The target is Alkaline shock protein 23 from Anaerococcus, or possibly one domain of it.

Target sequence: MTESYNNENFAGEVSEYVVSDKVLAKITKKVVDNVDGVLDLQGGFFDNLTSSFSSDEQSTSGISINQADKDSVVEAGIILEYGKRAEEVFRNLDKAIKNEVKNLTGINVKAVKVNIVDILTKEEFNKKQRQEEAKEKEM

Starting minibinder sequence: SSDDDLSEEEIEDLRFDARFLLKWTRKALANNKDDEAEELIREGLEIAAKNPKAFAKYREEFDEYAEIVAARRAAQ

Modelled complex:
Amino acid sequence: MTESYNNENFAGEVSEYVVSDKVLAKITKKVVDNVDGVLDLQGGFFDNLTSSFSSDEQSTSGISINQADKDSVVEAGIILEYGKRAEEVFRNLDKAIKNEVKNLTGINVKAVKVNIVDILTKEEFNKKQRQEEAKEKEM
Amino acid sequence: SSDDDLSEEEIEDLRFDARFLLKWTRKALANNKDDEAEELIREGLEIAAKNPKAFAKYREEFDEYAEIVAARRAAQ
Repeated sequence: MTESYNNENFAGEVSEYVVSDKVLAKITKKVVDNVDGVLDLQGGFFDNLTSSFSSDEQSTSGISINQADKDSVVEAGIILEYGKRAEEVFRNLDKAIKNEVKNLTGINVKAVKVNIVDILTKEEFNKKQRQEEAKEKEM
Repeated sequence: SSDDDLSEEEIEDLRFDARFLLKWTRKALANNKDDEAEELIREGLEIAAKNPKAFAKYREEFDEYAEIVAARRAAQ
């Protein structure tokens, strides 16, 4: 259920807006892109660079939104940069996501859950993504 | 033309590298890591110099980020 805001004491017509899971995921994606220590979302690089047109639905790969009963939970699978402290990266993600969602939508995110699914240097990440893109082009 | 000396695959790899250098530059600047950003910009400009016509757009973006770093250093 998406979170909604309205003026109370109104029967019939209600002036309100609702923020979809997709919008929250897009906000989260933009936040994640600027947090130090996060190389990318799980599966997100190909979605954002070479296949973004065919993967608009996947432009927020690695993000799951749950909006049950006024509770908004953001879950993100990330690739951690080698040498960065997971707890610091998590704290920065938690703060940044909650702040930006609140600033743009008024929604208070109840929890941010981060799944660290890989750890790579920037060099290893770039090389891996280049190899994956080269293979897809040969197909 | 400078493109004739590089294969399409080599140019694609360089475009890929340039896109990532821009990504890391933006992230470095967002986190006030100006020394890191400057090194990334230098690497990006080296790529752009290999084929100025093919990488003109990237050259412009790296030059813009270089000006941002210079402005930040002058303000300190």

All structures and binding outcomes here are computational predictions, and none has been measured.

## Candidate 1

Problem: In the binder's first helix, E12 and D17 form salt bridges with target K137 and R130, respectively, and A30 rests against target N34. What does E12K/D17W/A30T do?

Solution: The candidate is predicted to bind much worse and is dropped. It has no reliable pose, though losing acidic partners for the target's positive side chains is a plausible cause.

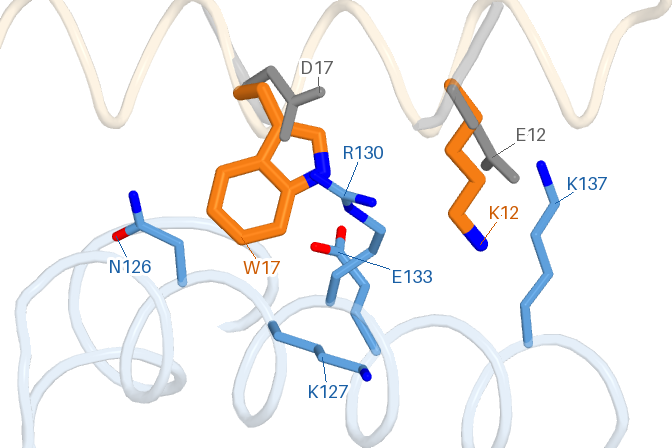
D17W and E12K near target R130, E133 and K137, overlaid on the parent's pose, with old side chains gray, new ones orange and target residues blue. Dashes in these pictures mark polar contacts in a single prediction; the text counts only contacts that most of the models share.

## Candidate 2

Problem: Binder F16, in the first helix, lies against target Q129, R130 and E133. How does F16D fare?

Solution: The modelled interface deteriorates, so the parent sequence stays. D16 gives up the packing and puts a negative charge near target E133, which probably repels it.

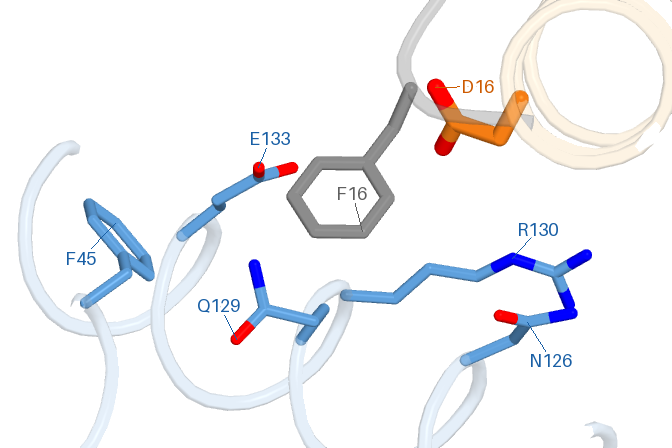
F16D with target Q129, R130 and E133.

## Candidate 3

Problem: What if the same ring, lying on target Q129, R130 and E133, is replaced through F16V?

Solution: The modelled interface improves greatly, and this becomes the parent sequence. V16 keeps the ring's partners. Binder D17 gains contact with target N126, and binder K23 forms salt bridges with target D33 and D40, although binder F20 and W24 lose some contacts. A compact nonpolar side chain may let the helix settle more favorably.

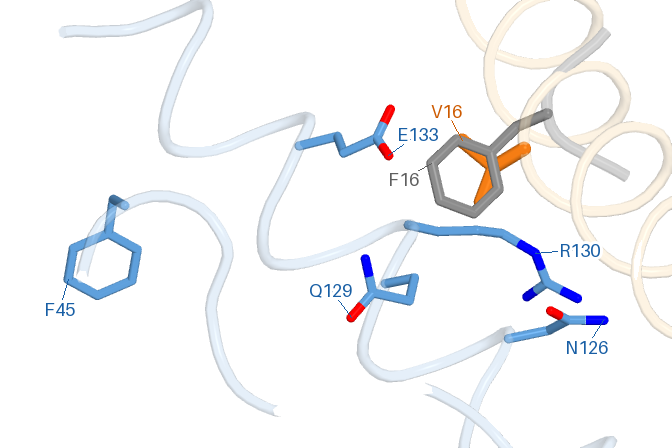
F16V with target Q129, R130 and E133.

## Candidate 4

Problem: Binder D13 touches target R130, and D17 forms a salt bridge with it. Binder K27 hydrogen-bonds to the backbone of target V32, V35 and V38. What follows from D13E/D17E/K27Y?

Solution: Predicted binding is much worse, with no dependable pose, and the candidate is discarded. Tyrosine cannot reproduce the way a lysine amine engages several backbone oxygens, but the mutations are not separated here.

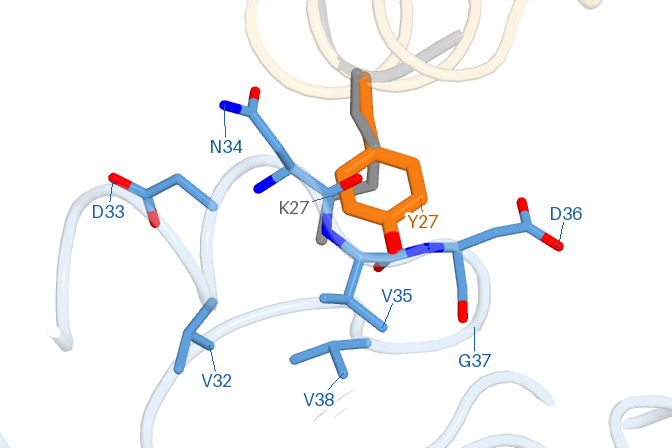
K27Y overlaid on the parent's pose, with target V32, V35 and V38.

## Candidate 5

Problem: Binder K23 pairs with target D33 and D40, and binder loop residue K33 with target D36. L40, in the binder's second helix, leans on target K122. What is the effect of K23Y/K33L/L40V?

Solution: The modelled interface deteriorates sharply, leaving the parent sequence in place. No trustworthy pose emerges. Removing lysines that face an acidic patch may be responsible.

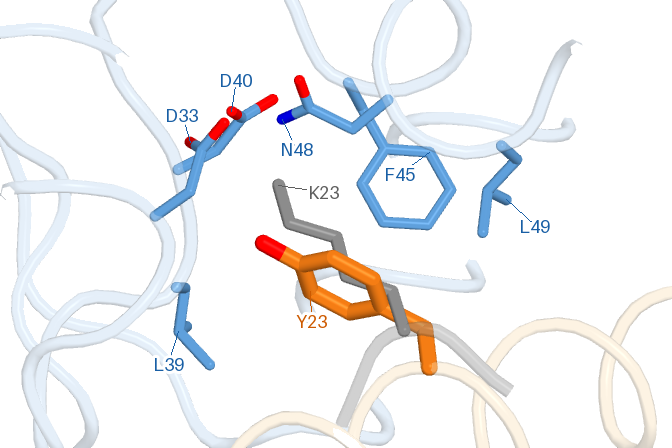
K23Y with target D33, L39 and D40.

## Candidate 6

Problem: Binder F20 sits against target F125 and Q129, K27 bonds to the backbone around target V35, and L40 touches target K122. How does F20N/K27E/L40A compare?

Solution: It is predicted to bind much worse and is set aside. N20 hydrogen-bonds to target N126 and Q129, while A40 has no lasting contact. E27 bonds to the backbone of target D36 but loses the lysine's hydrogen bonds and sits near that aspartate's negative charge, making the charge reversal a likely contributor.

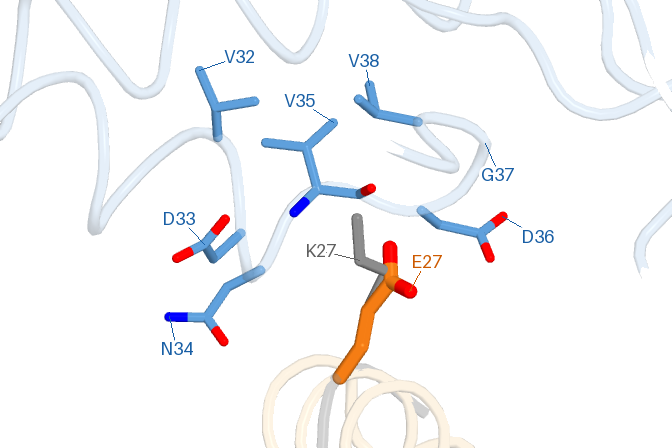
K27E with target V32, V35, D36 and V38.

## Candidate 7

Problem: Binder V16 contacts target Q129, R130 and E133, K23 pairs with target D33 and D40, and L40 meets target K122. What happens with V16Y/K23R/L40E?

Solution: The modelled interface deteriorates, and the parent sequence is retained. Y16 adds hydrogen bonds to the backbone of target Q129 and R130, and E40 forms a salt bridge with target K122. However, R23 only grazes target L39 and F125, and binder E12 loses its salt bridge to target K137. The lost charge pairs or the return of a ring at position 16 may outweigh the gains.

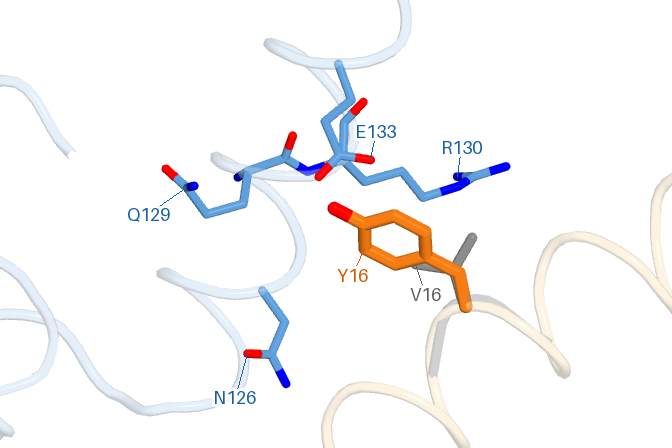
V16Y with target Q129, R130 and E133, the old binder overlaid on the new pose.

## Candidate 8

Problem: Binder D13, in the first helix, rests on target R130. What does D13E do alone?

Solution: Predicted binding is essentially unchanged, and the mutation is not kept. E13 still touches target R130, so either acid seems to fit. This suggests that candidate 4 suffers mainly from its other mutations.

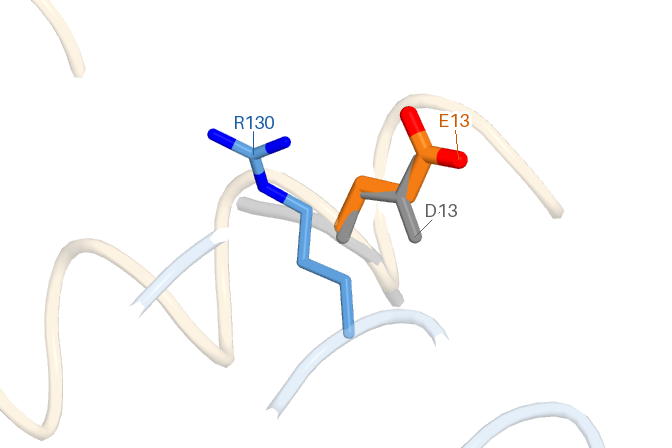
D13E with target R130.

## Candidate 9

Problem: Binder F20 contacts target F125 and Q129, K23 pairs with target D33 and D40, and A30 brushes target N34. How does F20L/K23P/A30Y turn out?

Solution: This candidate is predicted to bind much worse and goes no further. Y30 lies against target N34, L20 retains only target F125, and P23 has no stable partner. Proline lacks a backbone NH and may distort the binder's main contact helix.

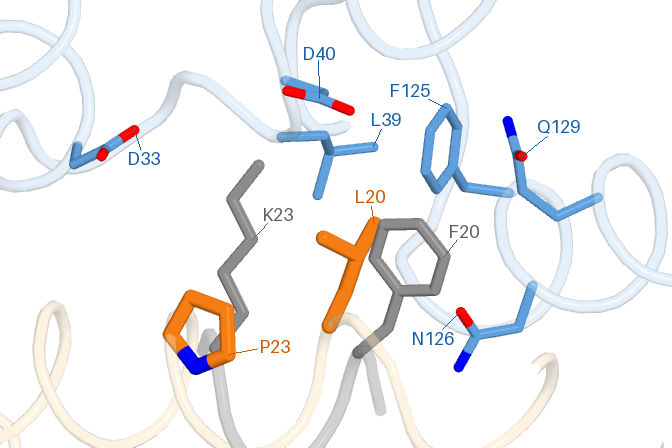
F20L and K23P with target D33, D40, F125 and Q129.

## Candidate 10

Problem: Binder W24 lies against target L39, K122, F125 and N126 and hydrogen-bonds to the L39 backbone. In the binder's second helix, D34 has no regular target contact and L40 touches target K122. What comes of W24F/D34L/L40D?

Solution: The modelled interface improves, giving a new parent sequence. F24 loses the hydrogen bond but still fits against target L39, K122 and F125. Binder D40 forms a salt bridge with target K122, while L34 remains without a partner. The smaller ring and the new charge pair may each help, but neither is tested alone.

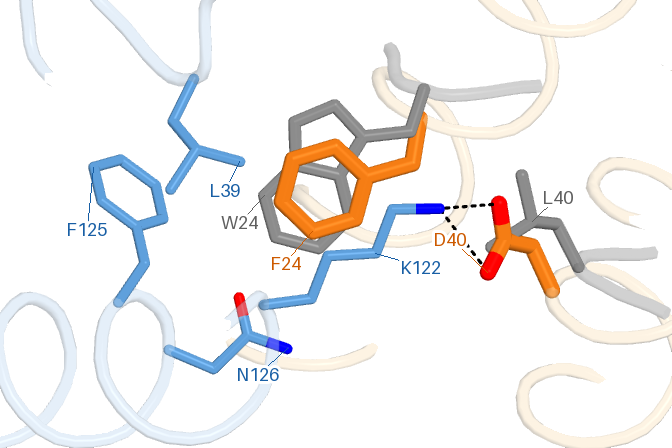
W24F and L40D with target L39, K122 and F125.

## Candidate 11

Problem: Binder F20 touches target F125 and Q129, and F24 touches target L39, K122 and F125. Binder K33 pairs with target D36 but lies near positive target K84. What results from F20Y/F24L/K33R?

Solution: Predicted binding becomes much worse, so the parent sequence stands. Without a credible pose the cause is uncertain, although leucine may fill the space at position 24 less well than a flat ring.

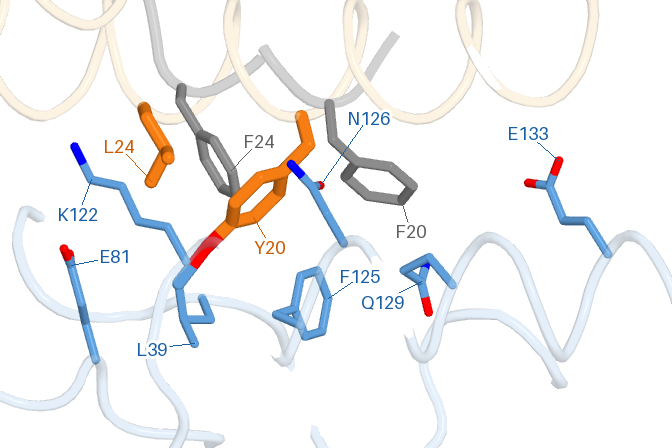
F20Y and F24L with target L39, K122, F125 and Q129.

## Candidate 12

Problem: Binder E12 now only skims target K137, and K23 pairs with target D40. Binder N31 hydrogen-bonds to the backbone of target N34 and touches target D36. How does E12L/K23R/N31D perform?

Solution: The modelled interface deteriorates severely, and the candidate is dropped. No pose is reliable. One possible cause is that D31 can no longer donate a side-chain hydrogen bond and would bring negative charge toward target D36.

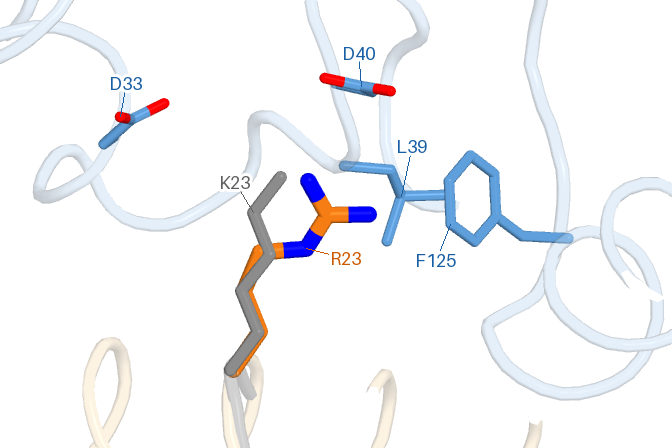
K23R overlaid on the parent's pose, with target D33, L39, D40 and F125.

## Candidate 13

Problem: Binder F20 rests on target F125 and Q129, and A30 on target N34. E61, in the binder's third helix, has no persistent target contact. What does F20N/A30H/E61Q bring?

Solution: It is predicted to bind better and becomes the parent sequence. N20 hydrogen-bonds to target N126, H30 lies against target N34, and Q61 still has no partner. Binder K23 loses its salt bridge to target D40. An amide may suit the polar surroundings of position 20, though no single mutation can be credited. F20N also appears in candidate 6, so its value may depend on the accompanying mutations.

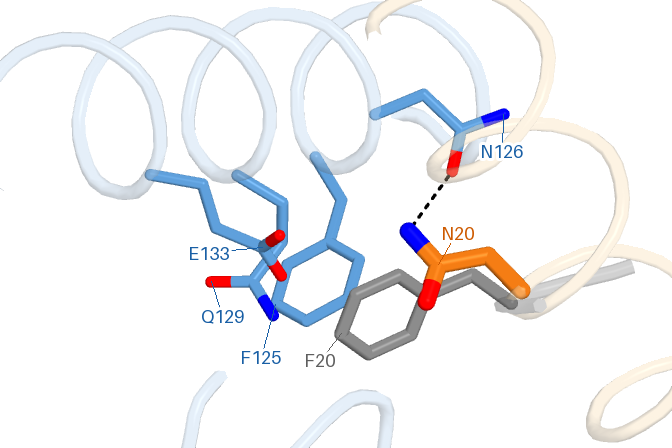
F20N with target F125, N126 and Q129.

## Candidate 14

Problem: Binder F24 nestles against target L39, K122 and F125. What is the outcome of F24I?

Solution: The modelled interface deteriorates greatly, so F24 stays. I24 reaches only target K122, and binder K33 loses its salt bridge to target D36. The shorter, branched side chain apparently cannot span the nonpolar patch that an aromatic ring covers.

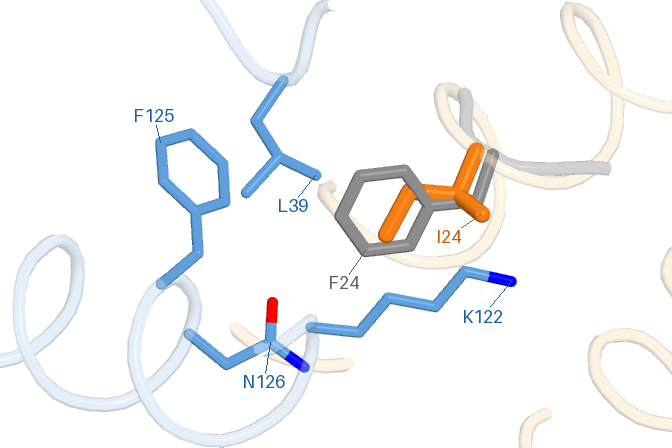
F24I with target L39, K122 and F125.

## Candidate 15

Problem: Binder N31, at the end of the first helix, hydrogen-bonds to the backbone of target N34 and touches target D36. How does N31F fare?

Solution: The candidate is predicted to bind much worse and is not kept. F31 lies against target N34, V35 and D36, but the hydrogen bond is gone and binder H30 loses contact with target N34. This polar stretch seems to favor a small hydrogen-bond donor over nonpolar bulk.

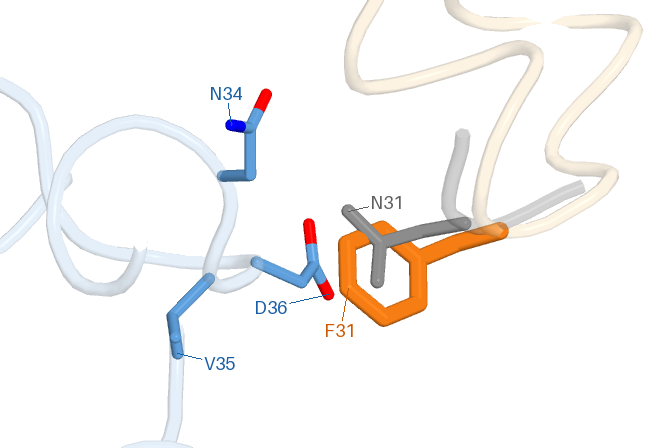
N31F with target N34, V35 and D36.

## Candidate 16

Problem: Binder R19, in the first helix, forms a salt bridge with target E133. What does R19Y do?

Solution: Predicted binding is worse, so R19 is retained. Y19 finds no consistent partner, and a new contact between binder N20 and target F125 apparently fails to make up for the lost charge pair.

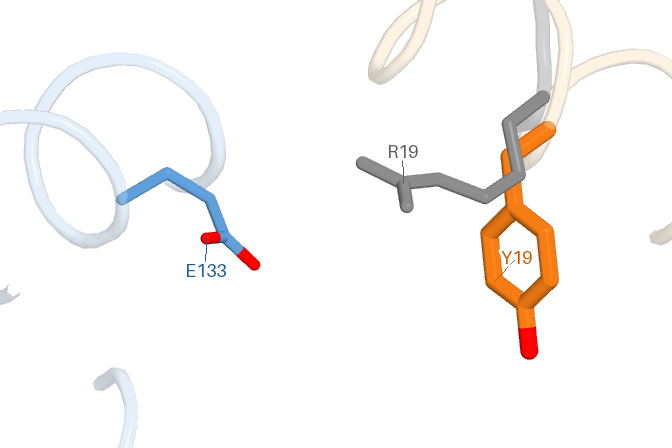
R19Y with target E133.

## Candidate 17

Problem: Binder E12 makes only glancing contact with target K137. What changes with E12Q?

Solution: The modelled interface is about as good as before, and the parent sequence stays. Q12 rests against target K137, suggesting that a negative charge here matters little in this design.

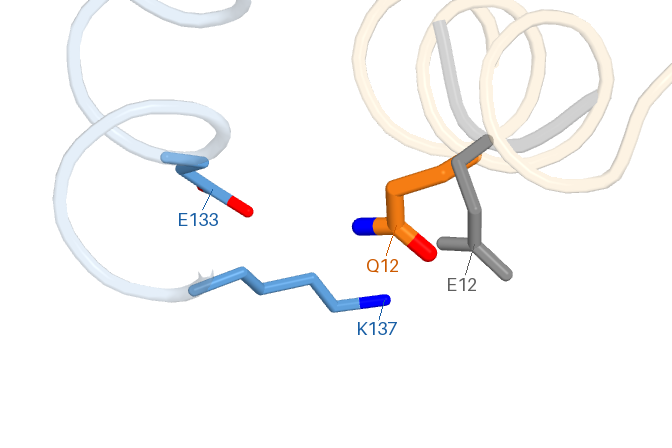
E12Q with target E133 and K137.

## What the predictions favor

The best design is candidate 13, which carries F16V/F20N/W24F/A30H/D34L/L40D/E61Q. It has a confidently modelled interface and is predicted to bind much better than the starting sequence.

Final sequence: SSDDDLSEEEIEDLRVDARNLLKFTRKALHNNKLDEAEEDIREGLEIAAKNPKAFAKYREQFDEYAEIVAARRAAQ

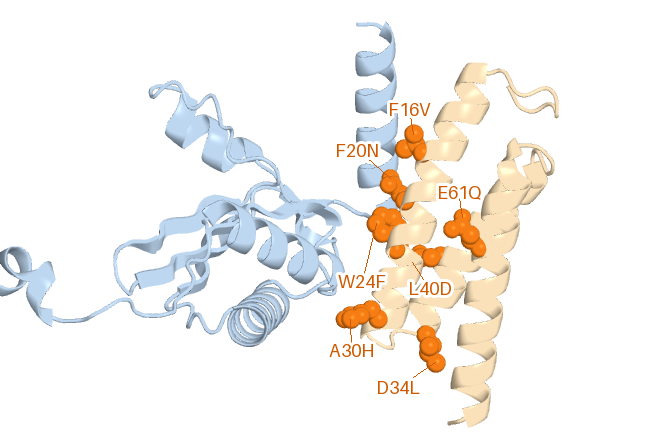
The final complex, with the target pale blue, the binder pale orange and side chains that differ from the start shown as orange spheres.

The binder's first helix carries most of the interface. Single mutations give the clearest guidance: the predictions favor compact, nonpolar valine at binder position 16 against target Q129 and R130, and an aromatic ring at 24 against target L39, K122 and F125. They also favor a positive side chain at 19 for target E133 and a small hydrogen-bond donor at 31 for the backbone of target N34.

Combined mutations give less certain support for lysine at binder position 27, bonding to the backbone of target V35 and V38, and asparagine at 20, bonding to target N126. The same caution applies to aspartates at binder positions 17 and 40, facing target R130 and K122, and lysine at 33, facing target D36. Binder positions 12 and 13 tolerate conservative changes.

The predictions argue against an acid or a bulky ring at binder position 16, a smaller aliphatic side chain at 24, nonpolar bulk at 31 and loss of the charge at 19. More tentatively, they disfavor acids at 27 and 31 and proline within the contact helix.